Designing a minibinder against a putative TetR family regulator from Gordonia

The surface covered by the binder on this putative TetR family transcriptional regulator from Gordonia is built from several helices and their adjoining loops. Leucine, valine and aromatic side chains form its nonpolar stretches, with acidic residues and arginines among them. The binder was a 64-residue miniprotein of two helices joined by a loop. All structures and binding effects described here were calculated, and none was measured.

Target sequence: MNQGLLENVPPQTATRDRLLQCAEELFATASYDTVSVRAICAAADANVAAVHYHFGTKEDLVVALLDERLVPRWRRALDSLTPTTPVPQVVDALLAPFTEAQSEELGRTHLHLLARLIADAPRTRRPGGWTSLRDWSATLPDLDEKTARTRWALAFDLILTVFGRADRAPLSPDALGALRSFVIAGLTAPA

Starting binder sequence: MSEEERLEEARRKLRELEEEFRAAKERARREGRNPFYPAFLEYLFARYIYPILLRVLFRERRRR

Structure prediction before any mutation:
Amino acid sequence: MNQGLLENVPPQTATRDRLLQCAEELFATASYDTVSVRAICAAADANVAAVHYHFGTKEDLVVALLDERLVPRWRRALDSLTPTTPVPQVVDALLAPFTEAQSEELGRTHLHLLARLIADAPRTRRPGGWTSLRDWSATLPDLDEKTARTRWALAFDLILTVFGRADRAPLSPDALGALRSFVIAGLTAPA
Amino acid sequence: MSEEERLEEARRKLRELEEEFRAAKERARREGRNPFYPAFLEYLFARYIYPILLRVLFRERRRR
Repeated sequence: MNQGLLENVPPQTATRDRLLQCAEELFATASYDTVSVRAICAAADANVAAVHYHFGTKEDLVVALLDERLVPRWRRALDSLTPTTPVPQVVDALLAPFTEAQSEELGRTHLHLLARLIADAPRTRRPGGWTSLRDWSATLPDLDEKTARTRWALAFDLILTVFGRADRAPLSPDALGALRSFVIAGLTAPA
Repeated sequence: MSEEERLEEARRKLRELEEEFRAAKERARREGRNPFYPAFLEYLFARYIYPILLRVLFRERRRR
């Protein structure tokens, strides 16, 4: 998914991979704002222009890092679902990668980076026409497609906002349970 | 690079990304899988990542 947008140079180069690895290590041990593109290049023993060449900006590098190291956690969880999977199980599959990541040092680093991208995202979204969430509407068959898509959009926004709070402690078990119950109730409410 | 050229490049990259999500969904369906994962990725990009990437594309073009 990330190749077309982030492909400024051939993907899969040794230098590109080294930059990602060094960036991950630096973000694990220092705050986001203190890790510079120059420091990443130096840590990777790469040309000072290497991040720009392979990724673009620091934010582009972080998007690539998350796409390779965080986002795949959802692949297994979501690929096992069917349209007849009960909603509580669908919600659990969506939430589980967050809780798994929170239990790991590198996972907490990835979630912190996600939170920083979410915090920096402009409030107004520009892309219209993308067909997001139509496929998810099948999990709510008693609703028309538009209503089901709207409920899922609200659920995703809430979940990502809760986990995307910058510089906040990981979600406690009680808060996670409350989030889970709230999302399930919202998705399954009468039409 | 002019503002018009930057916008057209951004539109081109958006179309490519849209095609990648569509192709990933079609691949999942052909393999007997539900496309929940690529649809989740599509939503993340459209909702939270796409505005960042547009801002980044304009900044990167300014460096030239």

The binder's second helix made most of the starting contacts, running from the target's Leu81 and Trp136, past Phe156 and Trp130, toward Glu59. Each round placed one or two replacements in the current lead, the best design up to that point, and was judged against it.

The first round, I52F, left predicted binding about the same. In the binder's second helix, Ile52 had rested against the target's Glu59 and Leu117. Phenylalanine kept Glu59 and exchanged Leu117 for Ala121, apparently an even trade, and was not retained.

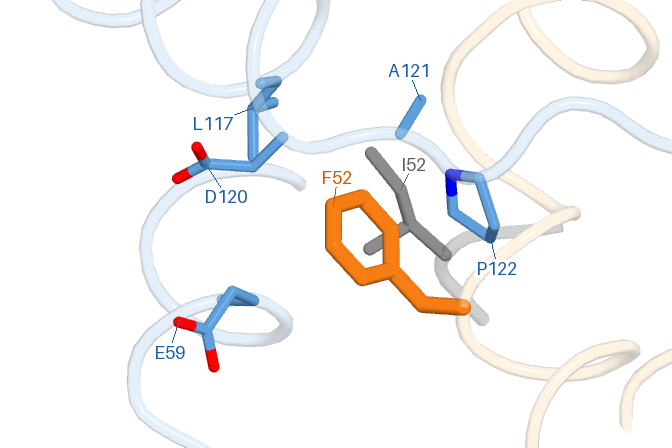
I52F near the target's Glu59, Leu117 and Ala121, with the old side chain gray, the new one orange and target residues blue. Here and below, any dashes link polar atoms that lie close in one sampled model; the text goes by what most predictions agree on, which may be fewer bonds.

With P38A, the calculation showed no real preference. Neither proline nor alanine at this position in the second helix touched the target consistently. Alanine usually suits a helix better, but no advantage emerged, and the proline stayed.

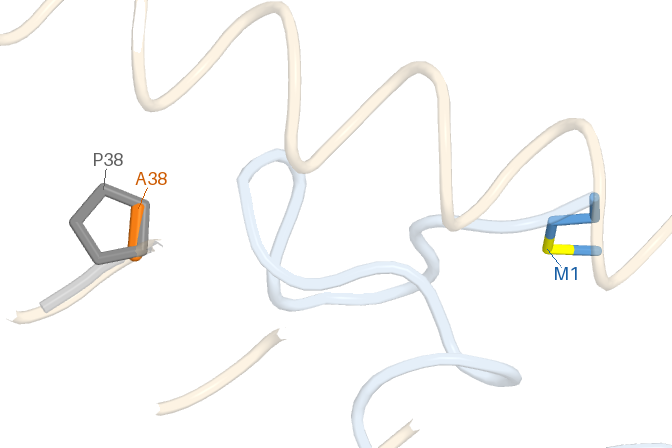
P38A, shown with the target's Met1.

F36R was predicted to weaken binding. Near the start of the second helix, the binder's Phe36 had nestled among the target's Leu81, Thr82, Trp136 and Thr139. The arginine variant could not be placed reliably, plausibly because a flexible, charged side chain is a poor substitute for a ring in this largely nonpolar niche. It was dropped.

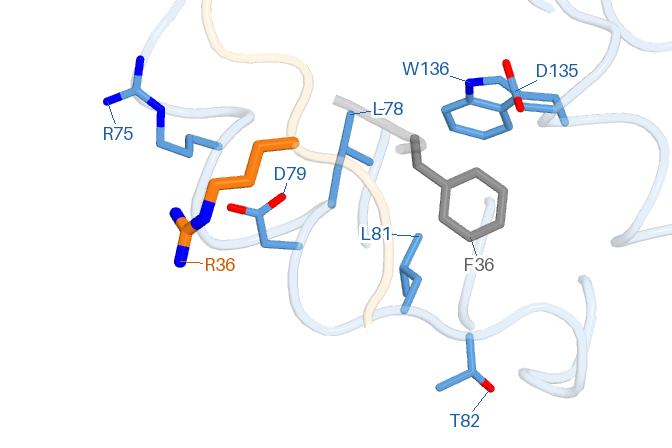
F36R laid onto the earlier design's pose, near the target's Leu81, Thr82 and Trp136.

I52R came out ahead in the prediction and became the current lead. Arginine gave up isoleucine's contact with the target's Leu117 but lay along Glu59 and formed a salt bridge to it. Since phenylalanine had changed little here, the gain probably came from complementary charge more than from size.

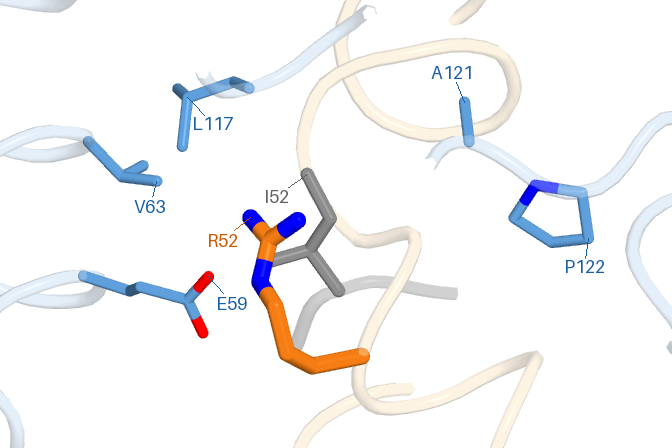
I52R beside the target's Glu59 and Leu117.

For F36Y, predicted binding was essentially unchanged. Tyrosine preserved the contacts with the target's Leu81, Trp136 and Thr139, and the hydrogen bond involving the backbone at Trp136, while losing Thr82 and Asp135. Keeping the aromatic ring seemed sufficient, and the lead retained phenylalanine.

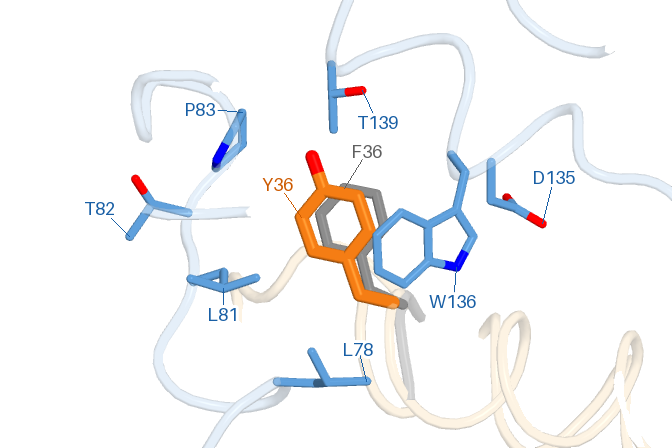
F36Y among the target's Leu81, Trp136 and Thr139.

P51S was disfavored by the calculation and set aside. The binder's Pro51, late in the second helix, had touched Ala121 and Pro122 in a target loop. Serine reached only Ala121 and gained no hydrogen bond to the target, so in this pose it may have surrendered nonpolar contact for too little return.

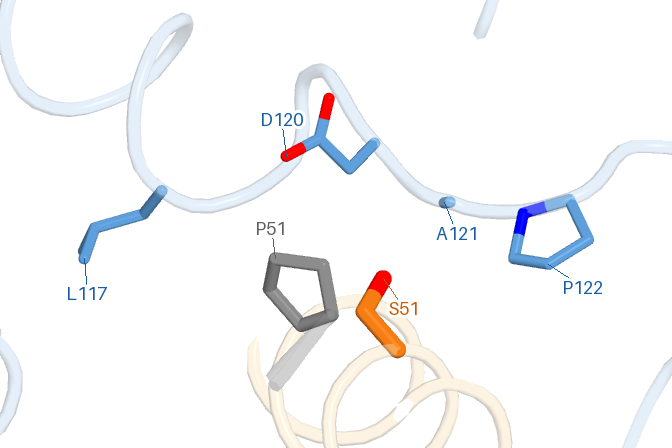
P51S next to the target's Ala121 and Pro122.

E42I was predicted to impair binding severely and was rejected. Midway along the second helix, the binder's Glu42 had lain against the target's Trp130 and Ser132, hydrogen-bonding to the Ser132 backbone. Isoleucine removed a like-charge approach to Asp135, yet left the complex without a dependable model. Its branched hydrocarbon side chain probably suited this polar spot poorly.

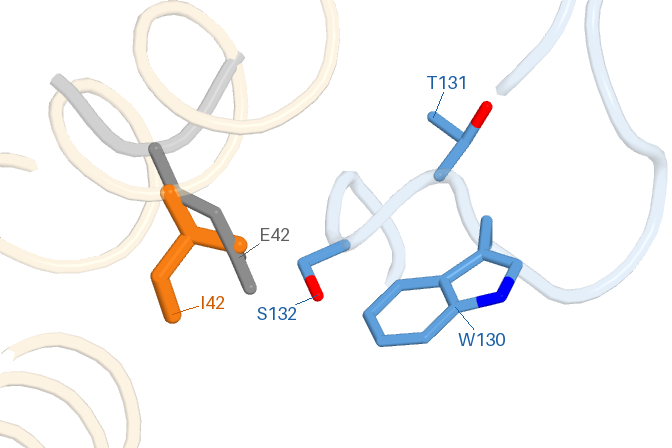
E42I beside the target's Trp130, Thr131 and Ser132.

The pair Y43S and R47Q fell far behind in the prediction and was discarded. The binder's Tyr43 had contacted the target's Leu133, Phe156 and Leu160 and hydrogen-bonded to Asp157, while Arg47, one helical turn along, formed a salt bridge with that same aspartate. No trustworthy arrangement emerged for the variant. Both a large ring and a charge were gone, and this round could not separate their effects.

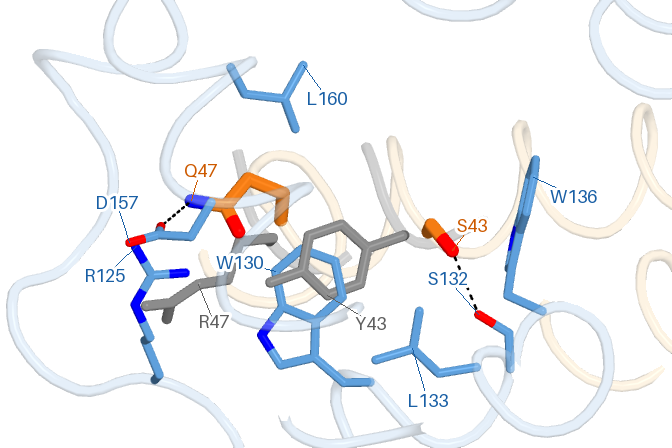
Y43S and R47Q near the target's Leu133, Asp157 and Leu160.

R47Q alone was predicted to bind more weakly, so arginine stayed. Glutamine lost the salt bridge to the target's Asp157 and only grazed Ala121. That bridge evidently outweighed any repulsion from the target's nearby Arg123. The drop was smaller than for the pair, suggesting that the binder's Tyr43 also mattered.

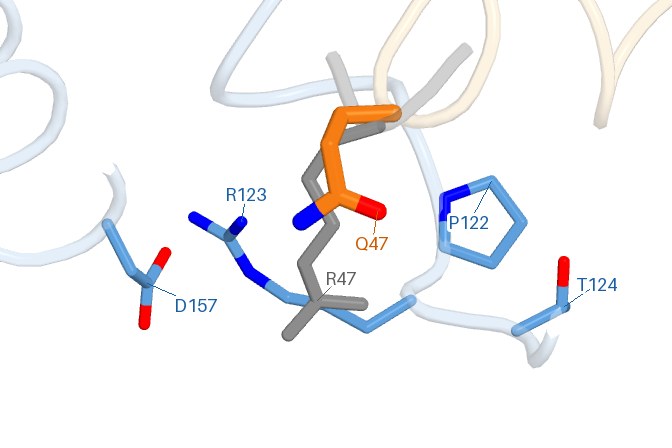
R47Q with the target's Asp157 and Arg123.

The calculation disfavored L14F, which was not kept. Leu14, in the binder's first helix, had only brushed the target's Trp130, and phenylalanine found no lasting partner. Small changes appeared elsewhere, but the contacts do not clearly explain the loss.

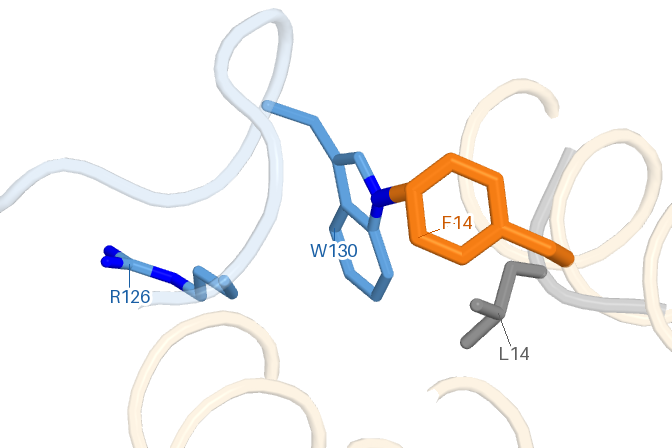
L14F near the target's Arg126 and Trp130.

Together, Y48I and L54E were predicted to strengthen binding, and both entered the current lead. The binder shifted on the target. Its Tyr48 had touched the target's Ile118 and Leu160 and hydrogen-bonded to Asp157, whereas the smaller isoleucine settled against Leu117 and Ile118.

Near the end of the second helix, Leu54 had made no consistent contact. Glutamate there met the target's Thr124 and Arg125 and hydrogen-bonded to the backbone of Arg125 and Arg126. A compact hydrophobe beside aliphatic residues and a carboxylate beside exposed backbone both make chemical sense, but neither can be credited alone.

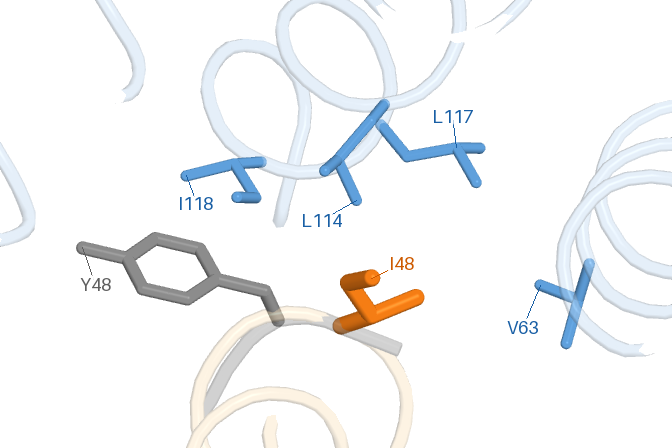
Y48I near the target's Leu117 and Ile118, with the old binder laid onto the new pose.

F36Y, made in this new lead, came out about level in the prediction. Tyrosine matched phenylalanine's contacts with the target's Leu78, Leu81, Trp136 and Thr139, missing only Val90. The hydroxyl again seemed to offer nothing useful, and the lead was unchanged.

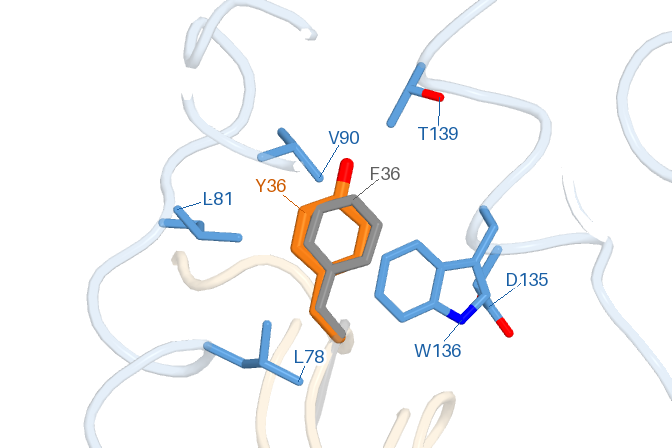
F36Y among the target's Leu78, Leu81, Val90 and Trp136.

P51S was tried again and was predicted to improve binding, making this variant the current lead. Proline had touched the target's Ala121, Pro122 and Thr124. As the binder shifted once more, serine came against Ile118 and hydrogen-bonded to the Asp120 backbone.

The same replacement had been disfavored before Y48I and L54E were present. Those changes probably let serine reach a backbone partner that it had previously missed, a reminder that a replacement's value depends on its neighbors.

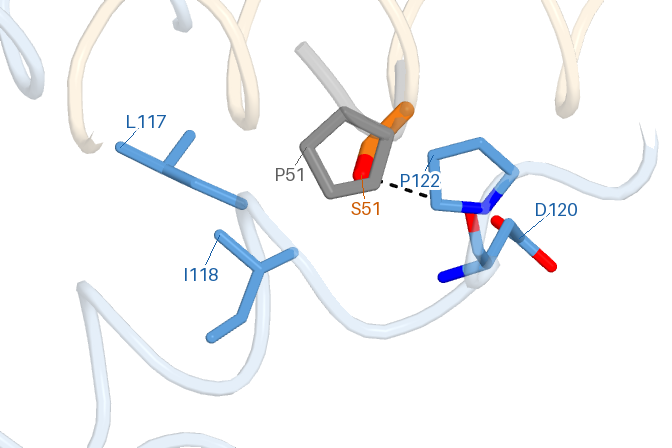
P51S near the target's Ile118 and Asp120, with the old binder laid onto the new pose.

Combining R52F with E54V gave a design predicted to bind more weakly, and neither was adopted. The binder's Arg52 now had salt bridges to the target's Glu59 and Asp60, while Glu54 hydrogen-bonded to Thr124 and the Arg123 backbone. Phenylalanine and valine still touched Glu59 and Pro122, respectively, but could make none of those polar interactions. Either loss, or both, could account for the result.

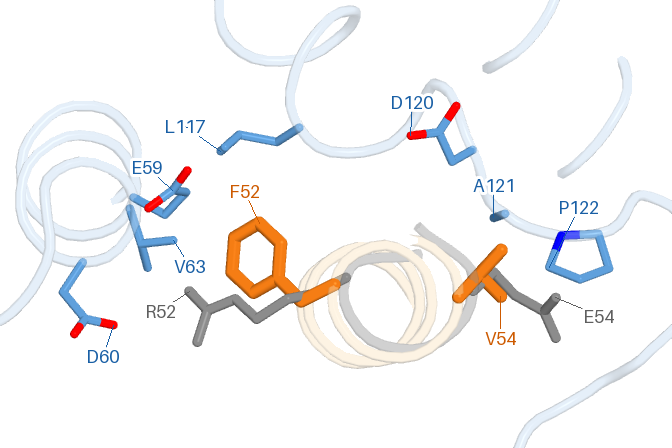
R52F and E54V with the target's Glu59, Asp60 and Pro122.

F36Y with Y37F came out behind in the prediction and was dropped. At binder position 37, phenylalanine kept tyrosine's contacts with the target's Val71, Trp74, Arg75 and Leu78 but lost its hydrogen bond to the Val71 backbone. Tyr36 stayed in its niche without the bond to Trp136, and the binder's Arg33 lost its salt bridge to Asp79. The earlier neutrality of F36Y casts suspicion on Y37F, although that replacement was never tested alone.

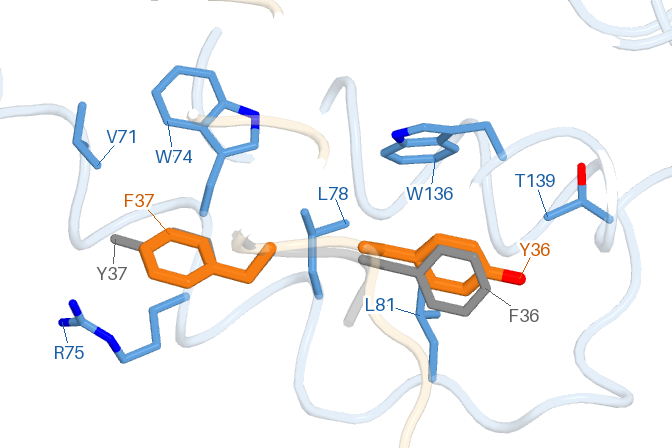
F36Y and Y37F near the target's Val71, Trp74, Leu78 and Trp136.

R47Q with R52L was strongly disfavored by the calculation, so both arginines remained. Glutamine lost the salt bridge to the target's Asp157 and the contacts with Ile118 and Leu160, merely skimming Pro122 and Arg126. Leucine still touched Glu59 but could not pair by charge with it or Asp60. Uncoupling two acidic sites at once plausibly explains the large loss, though the shares are unknown.

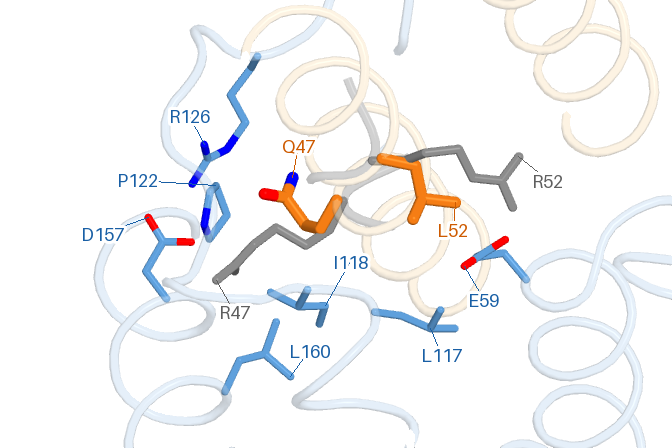
R47Q and R52L with the target's Glu59, Leu117 and Asp157.

R33S was predicted to impair binding and was not carried forward. From the loop between the binder's helices, Arg33 had formed a salt bridge with the target's Asp79, despite lying near Arg75. Serine made no persistent contact, and the binder's Tyr37 lost its hydrogen bond to the Val71 backbone. The arginine may therefore have helped seat this end of the interface.

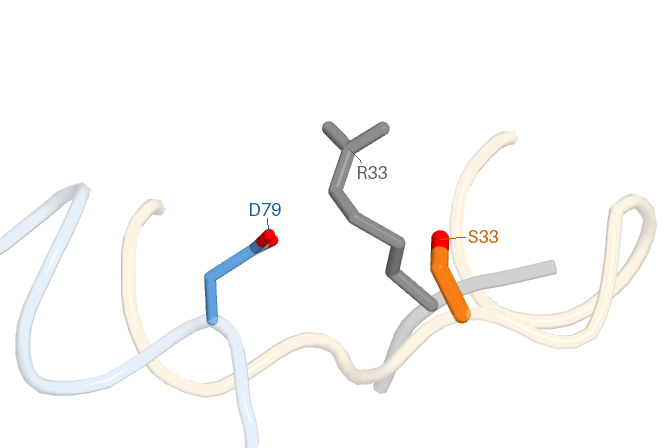
R33S beside the target's Asp79.

The best design overall carried Y48I, P51S, I52R and L54E, all in the later part of the second helix. It came out far ahead of the starting binder in the prediction, with a confidently modelled interface.

Final binder sequence: MSEEERLEEARRKLRELEEEFRAAKERARREGRNPFYPAFLEYLFARIIYSRLERVLFRERRRR

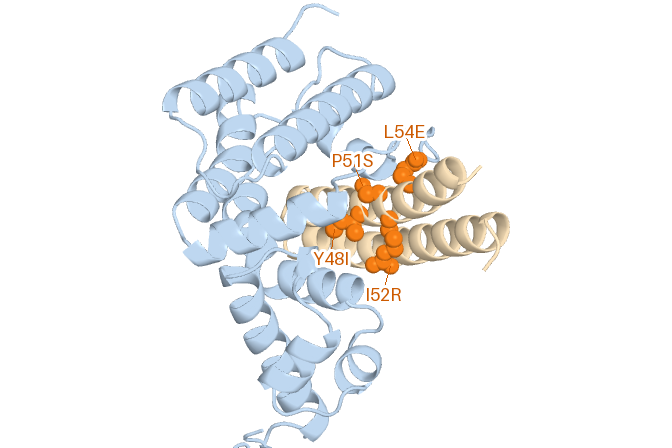
The final complex, with the target pale blue, the binder pale orange and side chains that differ from the start shown as orange spheres.

For this target, the predictions favor an aromatic core flanked by well-placed charges. Binder position 36 suited phenylalanine or tyrosine, but not arginine, against the target's Leu81 and Trp136. Tyrosines at 37 and 43 appeared worth preserving, on evidence from paired replacements. The binder's Phe40 also contacted the target's Trp74, Leu94 and Phe156, but was never varied. Arginines were favored at binder positions 33, 47 and 52, facing the target's Asp79, Asp157 and Glu59 with Asp60, respectively.

Along the target's loops, the calculations preferred side chains able to hydrogen-bond: glutamate at binder position 42 near Ser132, and glutamate at 54 near Thr124, the latter introduced with isoleucine at 48 against Leu117. Serine at 51, bonding to the Asp120 backbone, was favored only once that pair was present. The predictions argue against neutralizing the arginines that face acidic residues, exchanging those glutamates for hydrophobes, or adding bulk at the peripheral position 14.